# A nanobody interface on the SecY interacting protein Syd

The surface of Syd covered by this nanobody (VHH) combines a largely hydrophobic helix face, an adjoining stretch of strands, and loops rich in acidic side chains.

Target sequence: MEIKKELERYFKELMNVWETKYGTYPKVPWDAEMDPLLYLSNPDEEGYVYWKPVEKNKIDNFIEIQKELSMNIHDAIKEYFNSYWFLDIQGFYGIRLVTLEPVEPNKSIVEFIRIMKRYEESQGREFRYIQIGFVSPEDMALIFDNETGQILIENFETEEKEFFANSLVELINNLTVEQR

Starting nanobody, 125 residues: DVQLVESGGGLVQAGGSLRLSCAASGFTLLRFYMYWGRQAPGKGREWVSGISRYDGGTAYASSVKGRFTISRDNAKNTLYLQMNNLKPEDTALYYCAKNPNGYSSWILDDPYVYWGQGTQVTVSS

Structure prediction before any mutation:
């Protein structure tokens, strides 16, 4: 489980940075509609809660969606969405800020993929690339090539794509909580 | 070029309704977290509602929950905010925002969030 190990490393780094700098767990704004599985506290007076990632013990299967789509879903995507529940994951990949798709307890990855496919086909495009996040400051989509397992970035205005990382495990391996 | 153009604001009596629109160009709404925010005179910006990319999960500030509904029309690339049972404290400049990150109320200060120019909503008693 290479992706799960890299997520574990990143989350340990996240926890260590927050403990060192603030003496706390990571904070996010409180959302009353969020399943509190990830929350460690009630909201503070500024409306923030502490949270931590939770290892996912319920495995989403992709059998039905793969039949529906007449395609395989890459194992890296299956592992990513079956490793942890988590809220925010923003990390530095070199000088770029990378935001990755959260895995929230009240959301369905299968429905997420179905909607992406419907959208791409409605635009006359083949469903091949799974959007997994964004890159700043360039404001580009971070996309996963379901056929090759490579990571690309896509300009939203031009739809030009360029290579970003060899794999999802490599991308996560190189994410750091602080820029260095 | 990315543009967000809000419309549908105006003067309305308390208890009334308005529907705000945010027409987007230069990007696909479905692919982003989208927010409505507001700013009352002399106050900071306040997150009002958000809708997540693709799956359309919605969230609302407690002050508007049950009264406001966020939605989008992907064919028109337009975001909406249906505001019902309006109160004088809802008076503000309302704007939509395109956000590459997850949604939350503090994210409106993020330098990577793109905002529209806004549409004024005034609720008289």
């Amino acid at each position: 489980m290479e992706i799960k190990k890299e997520l574990e490393r990143y989350f340990k780094e996240l926890m260590n940075v927050w403990e060192t700098k603030y003496g706390t767990y990571p904070k996010v704004p409180w959302d009353a509609e969020m399943d509190p599985l990830l929350y460690l506290s009630n909201p503070d007076e500024e409306g923030y809660v502490y949270w931590k990632p939770v290892e996912k013990n319920k495995i989403d299967n992709f059998i039905e969606i793969q039949k529906e789509l007449s395609m395989n879903i890459h194992d890296a995507i299956k592992e990513y969405f079956n490793s942890y529940w988590f809220l925010d994951i923003q990390g530095f990949y070199g000088i770029r800020l990378v935001t990755l798709e959260p895995v929230e307890p009240n959301k369905s990855i299968v429905e997420f993929i179905r909607i992406m496919k419907r959208y791409e086909e409605s635009q006359g495009r083949e469903f091949r690339y799974i959007q997994i996040g964004f890159v700043s400051p360039e404001d580009m989509a971070l996309i996963f090539d379901n056929e090759t397992g490579q990571i690309l970035i896509e300009n939203f205005e031009t739809e030009e794509k360029e290579f970003f990382a060899n794999s999802l495990v490599e991308l996560i391996n190189n994410l750091t909580v602080e820029q260095r | 070029d990315v543009q967000l153009v809000e419309s549908g604001g105006g003067l309305v009596q308390a208890g009334g309704s308005l529907r705000l629109s945010c027409a987007a160009s230069g990007f696909t709404l479905l692919r982003f977290y989208m927010y409505w925010g507001r700013q009352a005179p002399g106050k900071g910006r306040e997150w009002v509602s958000g809708i997540s990319r693709y799956d359309g999960g919605t969230a609302y500030a407690s002050s508007v929950k049950g009264r406001f509904t966020i939605s989008r029309d992907n064919a028109k690339n337009t975001l909406y905010l249906q505001m019902n049972n309006l109160k004088p404290e809802d008076t503000a400049l309302y704007y939509c925002a395109k956000n590459p990150n997850g949604y939350s109320s503090w994210i409106l200060d993020d330098p990577y969030v793109y905002w529209g120019q806004g549409t004024q909503v005034t609720v008289s008693s």

All structures and outcomes were computed rather than measured, with each change in binding reflecting how a structure prediction model scored that variant's interface. Each variant was made from, and compared with, the best design up to that point, called the working design. Numbering is sequential along each chain and follows no antibody scheme.

## CDR contacts around the site

T28L, in the binder's CDR1, was predicted to be very damaging. The threonine had lain against Syd Y119 and hydrogen bonded to it, whereas the leucine variant could not be placed reliably. Leucine is larger and has no hydroxyl, so either crowding or the loss of a polar group may have been responsible.

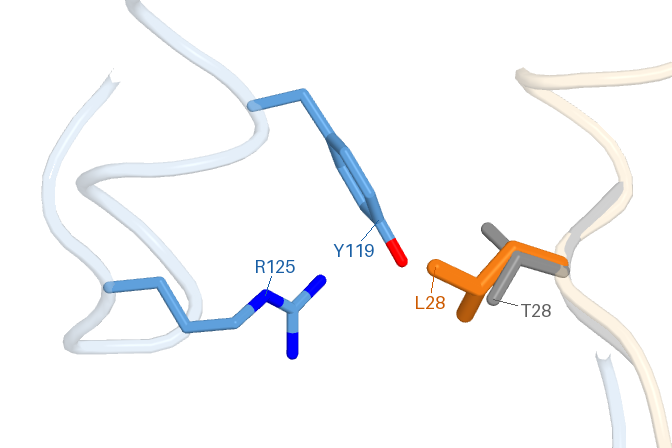
T28L near Syd Y119 and R125, with the variant laid onto the earlier pose, the old side chain gray, the new one orange and target residues blue. Throughout, dashed lines are the polar contacts of just the one model drawn; some don't hold up in repeat predictions, and the text doesn't count them.

The CDR3 replacement W106V ranked worse. Tryptophan had rested on Syd P29, and with valine the binding geometry became uncertain. Aromatic rings stack well on proline, and a short, branched side chain probably could not cover the same surface.

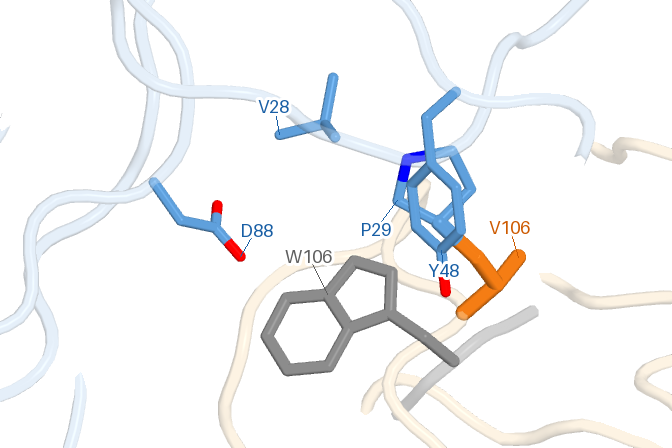
W106V beside Syd V28, P29, Y48 and D88.

With S52N in CDR2, predicted binding was greatly reduced. Serine had formed a hydrogen bond with K107 in a Syd loop. Asparagine can also accept such a bond, so its shape may have been the difficulty, but the variant gave no dependable structure in which to check this.

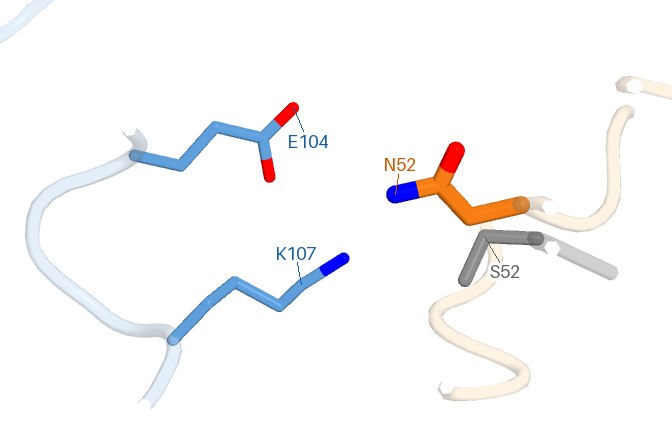
S52N with Syd E104 and K107.

Next door in CDR2, R53F was predicted to be tolerated, ranking about level with the working design, and was not kept. Arginine had made a salt bridge with Syd E101 and touched F134, while phenylalanine lay against Syd E101, F112, Q131 and F134. Among other shifts, binder Y33 gained a hydrogen bond to Syd E101, and binder Y54 lost contact with Syd F112. The gains apparently offset the losses.

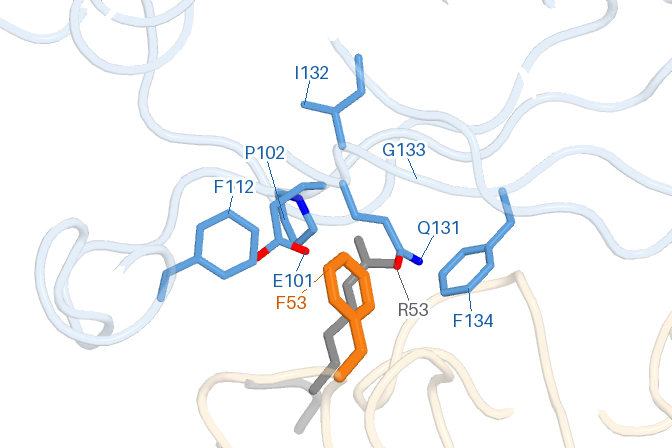
R53F among Syd E101, F112, Q131 and F134.

K98L, at the base of CDR3, was far inferior by the score. Lysine had paired with D139 on a Syd strand, and no trustworthy complex was modelled with leucine. A hydrocarbon side chain cannot balance a carboxylate, which suggests that this salt bridge was an important anchor.

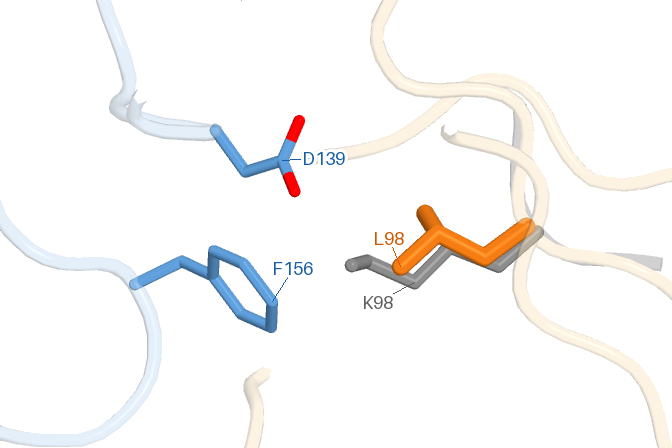
K98L next to Syd D139 and F156.

Further along CDR3, N101G ranked better and entered the working design. Asparagine had hydrogen bonded to Syd Q90 and T99, whereas glycine only grazed these residues and D88. Elsewhere, binder R31 settled against Syd Y119 and Q131, although it also approached the like-charged R125, and binder D1 and T28 lost hydrogen bonds. The contacts do not readily explain the gain, though glycine may have let the loop adopt a less strained shape.

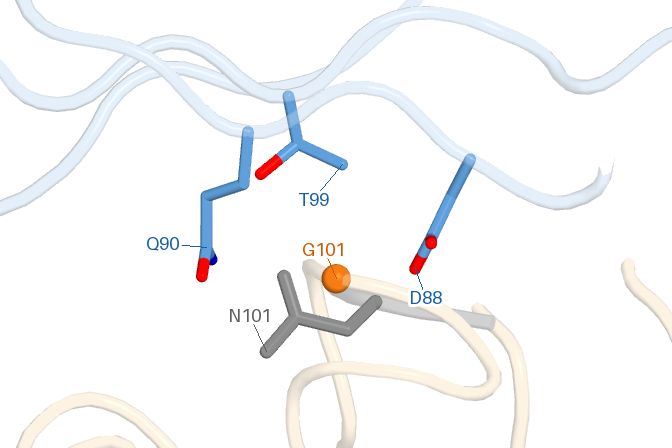
N101G with Syd D88, Q90 and T99.

## The helix face and the loop before it

In CDR2, S52R was predicted to be highly advantageous and was carried forward. The serine's hydrogen bond to Syd K107 gave way to an arginine that lay along Syd E104 and formed a salt bridge with it. Binder Y103 also gained packing and a hydrogen bond with that glutamate. Reach and positive charge probably suited this acidic spot, and the asparagine tried earlier had offered neither.

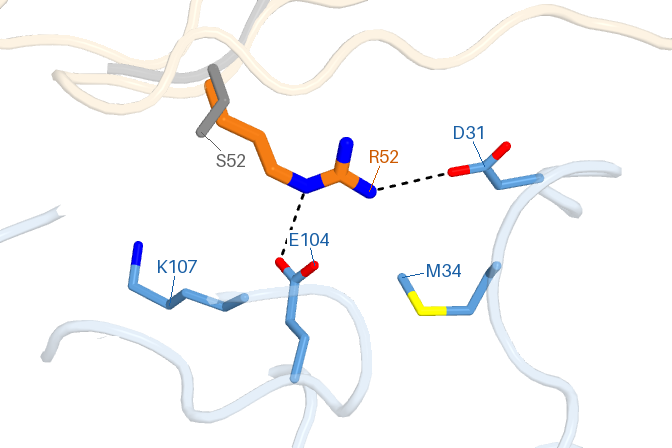
S52R near Syd D31, M34, E104 and K107.

The CDR1 variant L30Y ranked far worse. Both leucine and tyrosine touched Y119 on the Syd helix, but other contacts suffered. Binder T28 left Syd Y119, binder R31 lost its backbone hydrogen bond to Syd Q131, and binder R52 no longer packed against Syd E104. The larger ring may have nudged the nanobody out of its close fit.

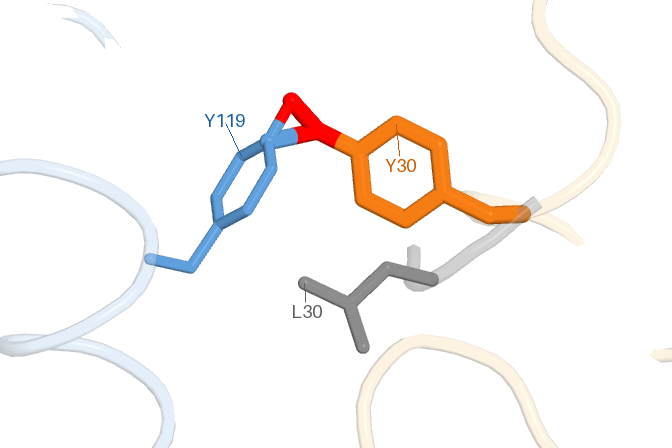
L30Y against Syd Y119.

## The CDR3 side of the interface

Predicted binding was essentially unchanged by Y103M in CDR3, so the tyrosine stayed. It had contacted Syd V28, L87 and E104, with a hydrogen bond to the glutamate. Methionine lay against Syd V28 and P29 and preserved the backbone hydrogen bond to D88. A flexible hydrophobic side chain thus seemed an adequate substitute for the ring and its hydroxyl.

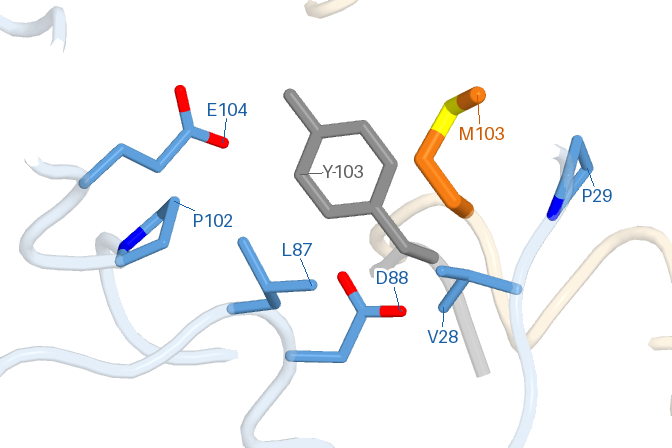
Y103M among Syd V28, P29, L87, D88 and E104.

L108W, also in CDR3, ranked about the same and was not adopted. Neither side chain made a persistent contact with Syd in this comparison, which is probably why the added bulk mattered little. Binder D1 regained a backbone hydrogen bond to Syd E157 without evident benefit.

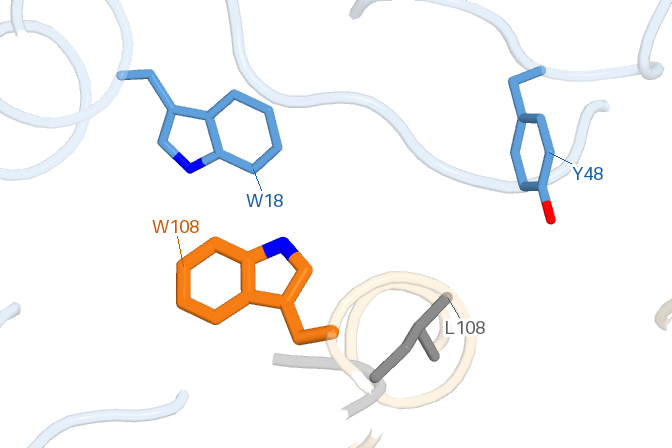
L108W with Syd W18 and Y48.

The CDR3 replacement S104Y was inferior by the score. Serine had sat against Syd D88 and made a backbone hydrogen bond to it. Tyrosine kept both contacts and also reached Syd V28, M34, L87 and E104. However, binder Y103 lost its contact with Syd L87 and its hydrogen bond to E104, and binder P100 lost a backbone hydrogen bond to Syd T99. The new ring seems to have competed with its neighbour for the same surface.

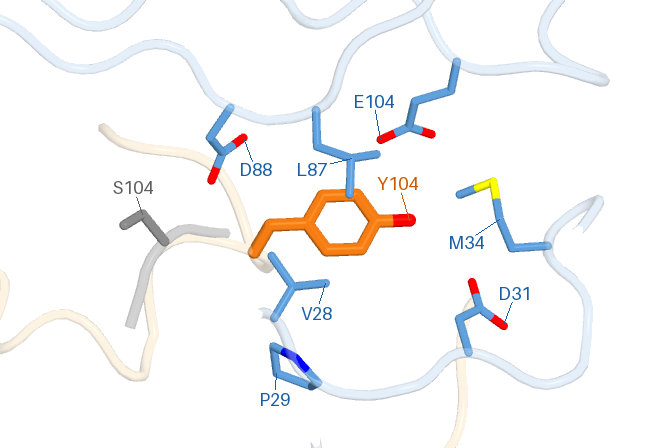
S104Y near Syd V28, M34, L87, D88 and E104, with the old binder laid onto the new pose.

## Where the helix meets the strands

R31N, in CDR1, greatly reduced predicted binding. Arginine had stretched between Syd Y119 and F156, hydrogen bonded to Q131 through both backbone and side chain, and formed a salt bridge with E154. Asparagine retained only the F156 contact, and binder T28, R52 and Y54 each lost some packing. The arginine's network appears to have been worth much more than any repulsion from nearby Syd R125.

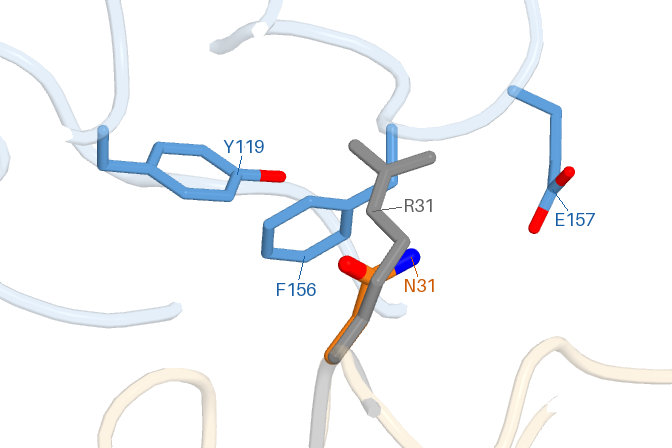
R31N with Syd Y119, F156 and E157, the old binder superimposed on the new pose.

In CDR2, Y54H was predicted to be severely damaging. Tyrosine had nestled against F112, I115, M116 and Y119 of the Syd helix, while also touching and hydrogen bonding to Q131. With histidine, no convincing binding arrangement emerged. Its smaller, more polar ring was presumably a poor match for this hydrophobic patch.

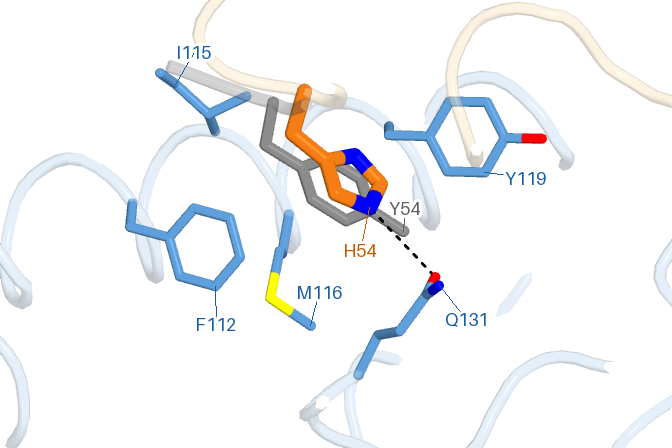
Y54H among Syd F112, I115, M116, Y119 and Q131.

Back in CDR1, R31S ranked far worse. The nanobody's position on Syd was too uncertain for new contacts to be read. Like asparagine, serine is short and neutral, so the result supports the inference that arginine's length and charge were needed to engage Syd Q131 and E154 together.

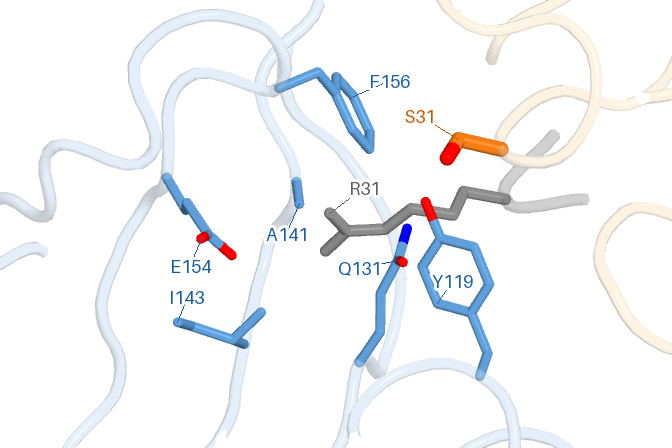
R31S near Syd Y119, Q131, E154 and F156.

Predicted binding was reduced by the adjacent replacement L30P. Proline kept the leucine's contact with Syd Y119, and binder R53 and Y54 found new hydrogen bonds. However, binder T28 parted from Syd Y119, binder Y54 from Syd I115, and binder D55 lost its salt bridge with Syd K107. As with tyrosine at this position, the local contact survived while others shifted, suggesting that leucine best supported the surrounding fit.

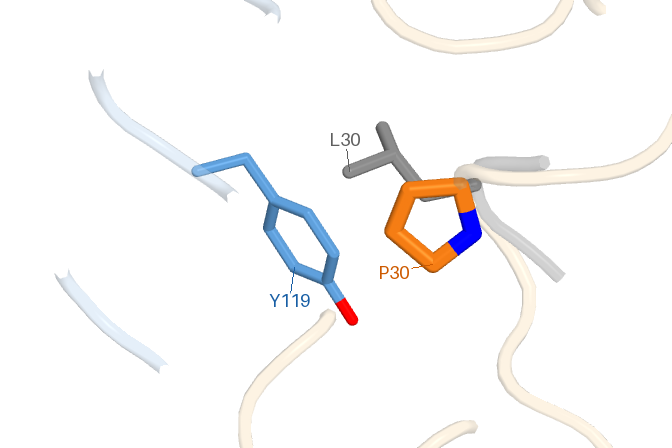
L30P beside Syd Y119.

F32M, in CDR1, was superior by the score and joined the working design. Methionine lay against Syd F134 and F156 just as phenylalanine had, and no other contact changed, so the contacts leave the improvement unexplained. A flexible, sulfur-containing side chain may simply have fitted these aromatic rings more closely.

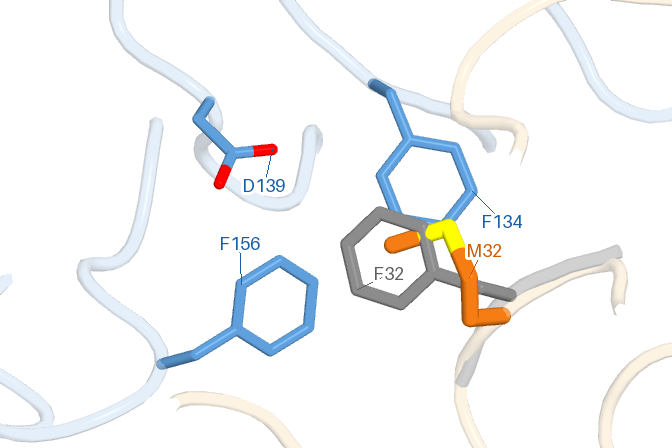
F32M with Syd F134, D139 and F156.

## The interface as a whole

The best design overall combined F32M, S52R and N101G. It ranked far better than the starting nanobody, and its interface was predicted with confidence.

Final sequence: DVQLVESGGGLVQAGGSLRLSCAASGFTLLRMYMYWGRQAPGKGREWVSGIRRYDGGTAYASSVKGRFTISRDNAKNTLYLQMNNLKPEDTALYYCAKNPGGYSSWILDDPYVYWGQGTQVTVSS

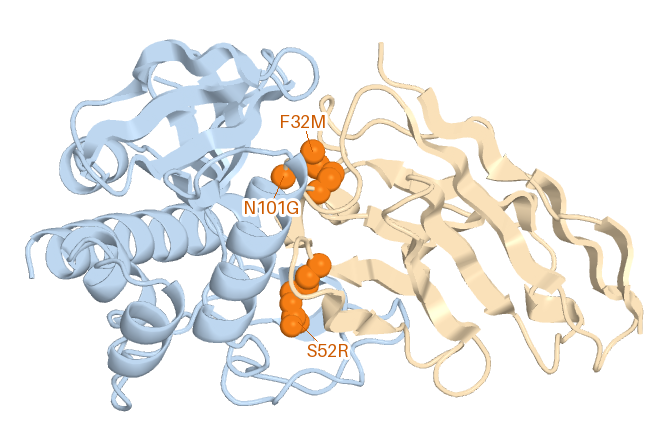
The whole final complex, with Syd pale blue, the nanobody pale orange and the side chains that differ from the start as orange spheres.

The predictions favor a binder that covers Syd's hydrophobic helix face and meets its acidic residues with long, positive side chains. Binder Y54 supplied the large aromatic ring for the helix, while binder R31, R52 and K98 paired with Syd E154, E104 and D139, respectively. Not every salt bridge was needed, since binder position 53 accepted phenylalanine in place of arginine.

Around these anchors, the predictions favor threonine at binder position 28 and leucine at 30 beside Syd Y119, methionine at 32 against Syd F134 and F156, and, in CDR3, glycine at 101, a small serine at 104 and tryptophan at 106. Positions 103 and 108 each tolerated another hydrophobic residue. The changes to avoid are short neutral residues at 31, asparagine at 52, histidine at 54, loss of the lysine at 98, a small side chain at 106, proline at 30, and extra bulk at 28, 30 or 104, even where the larger residue touches more of Syd.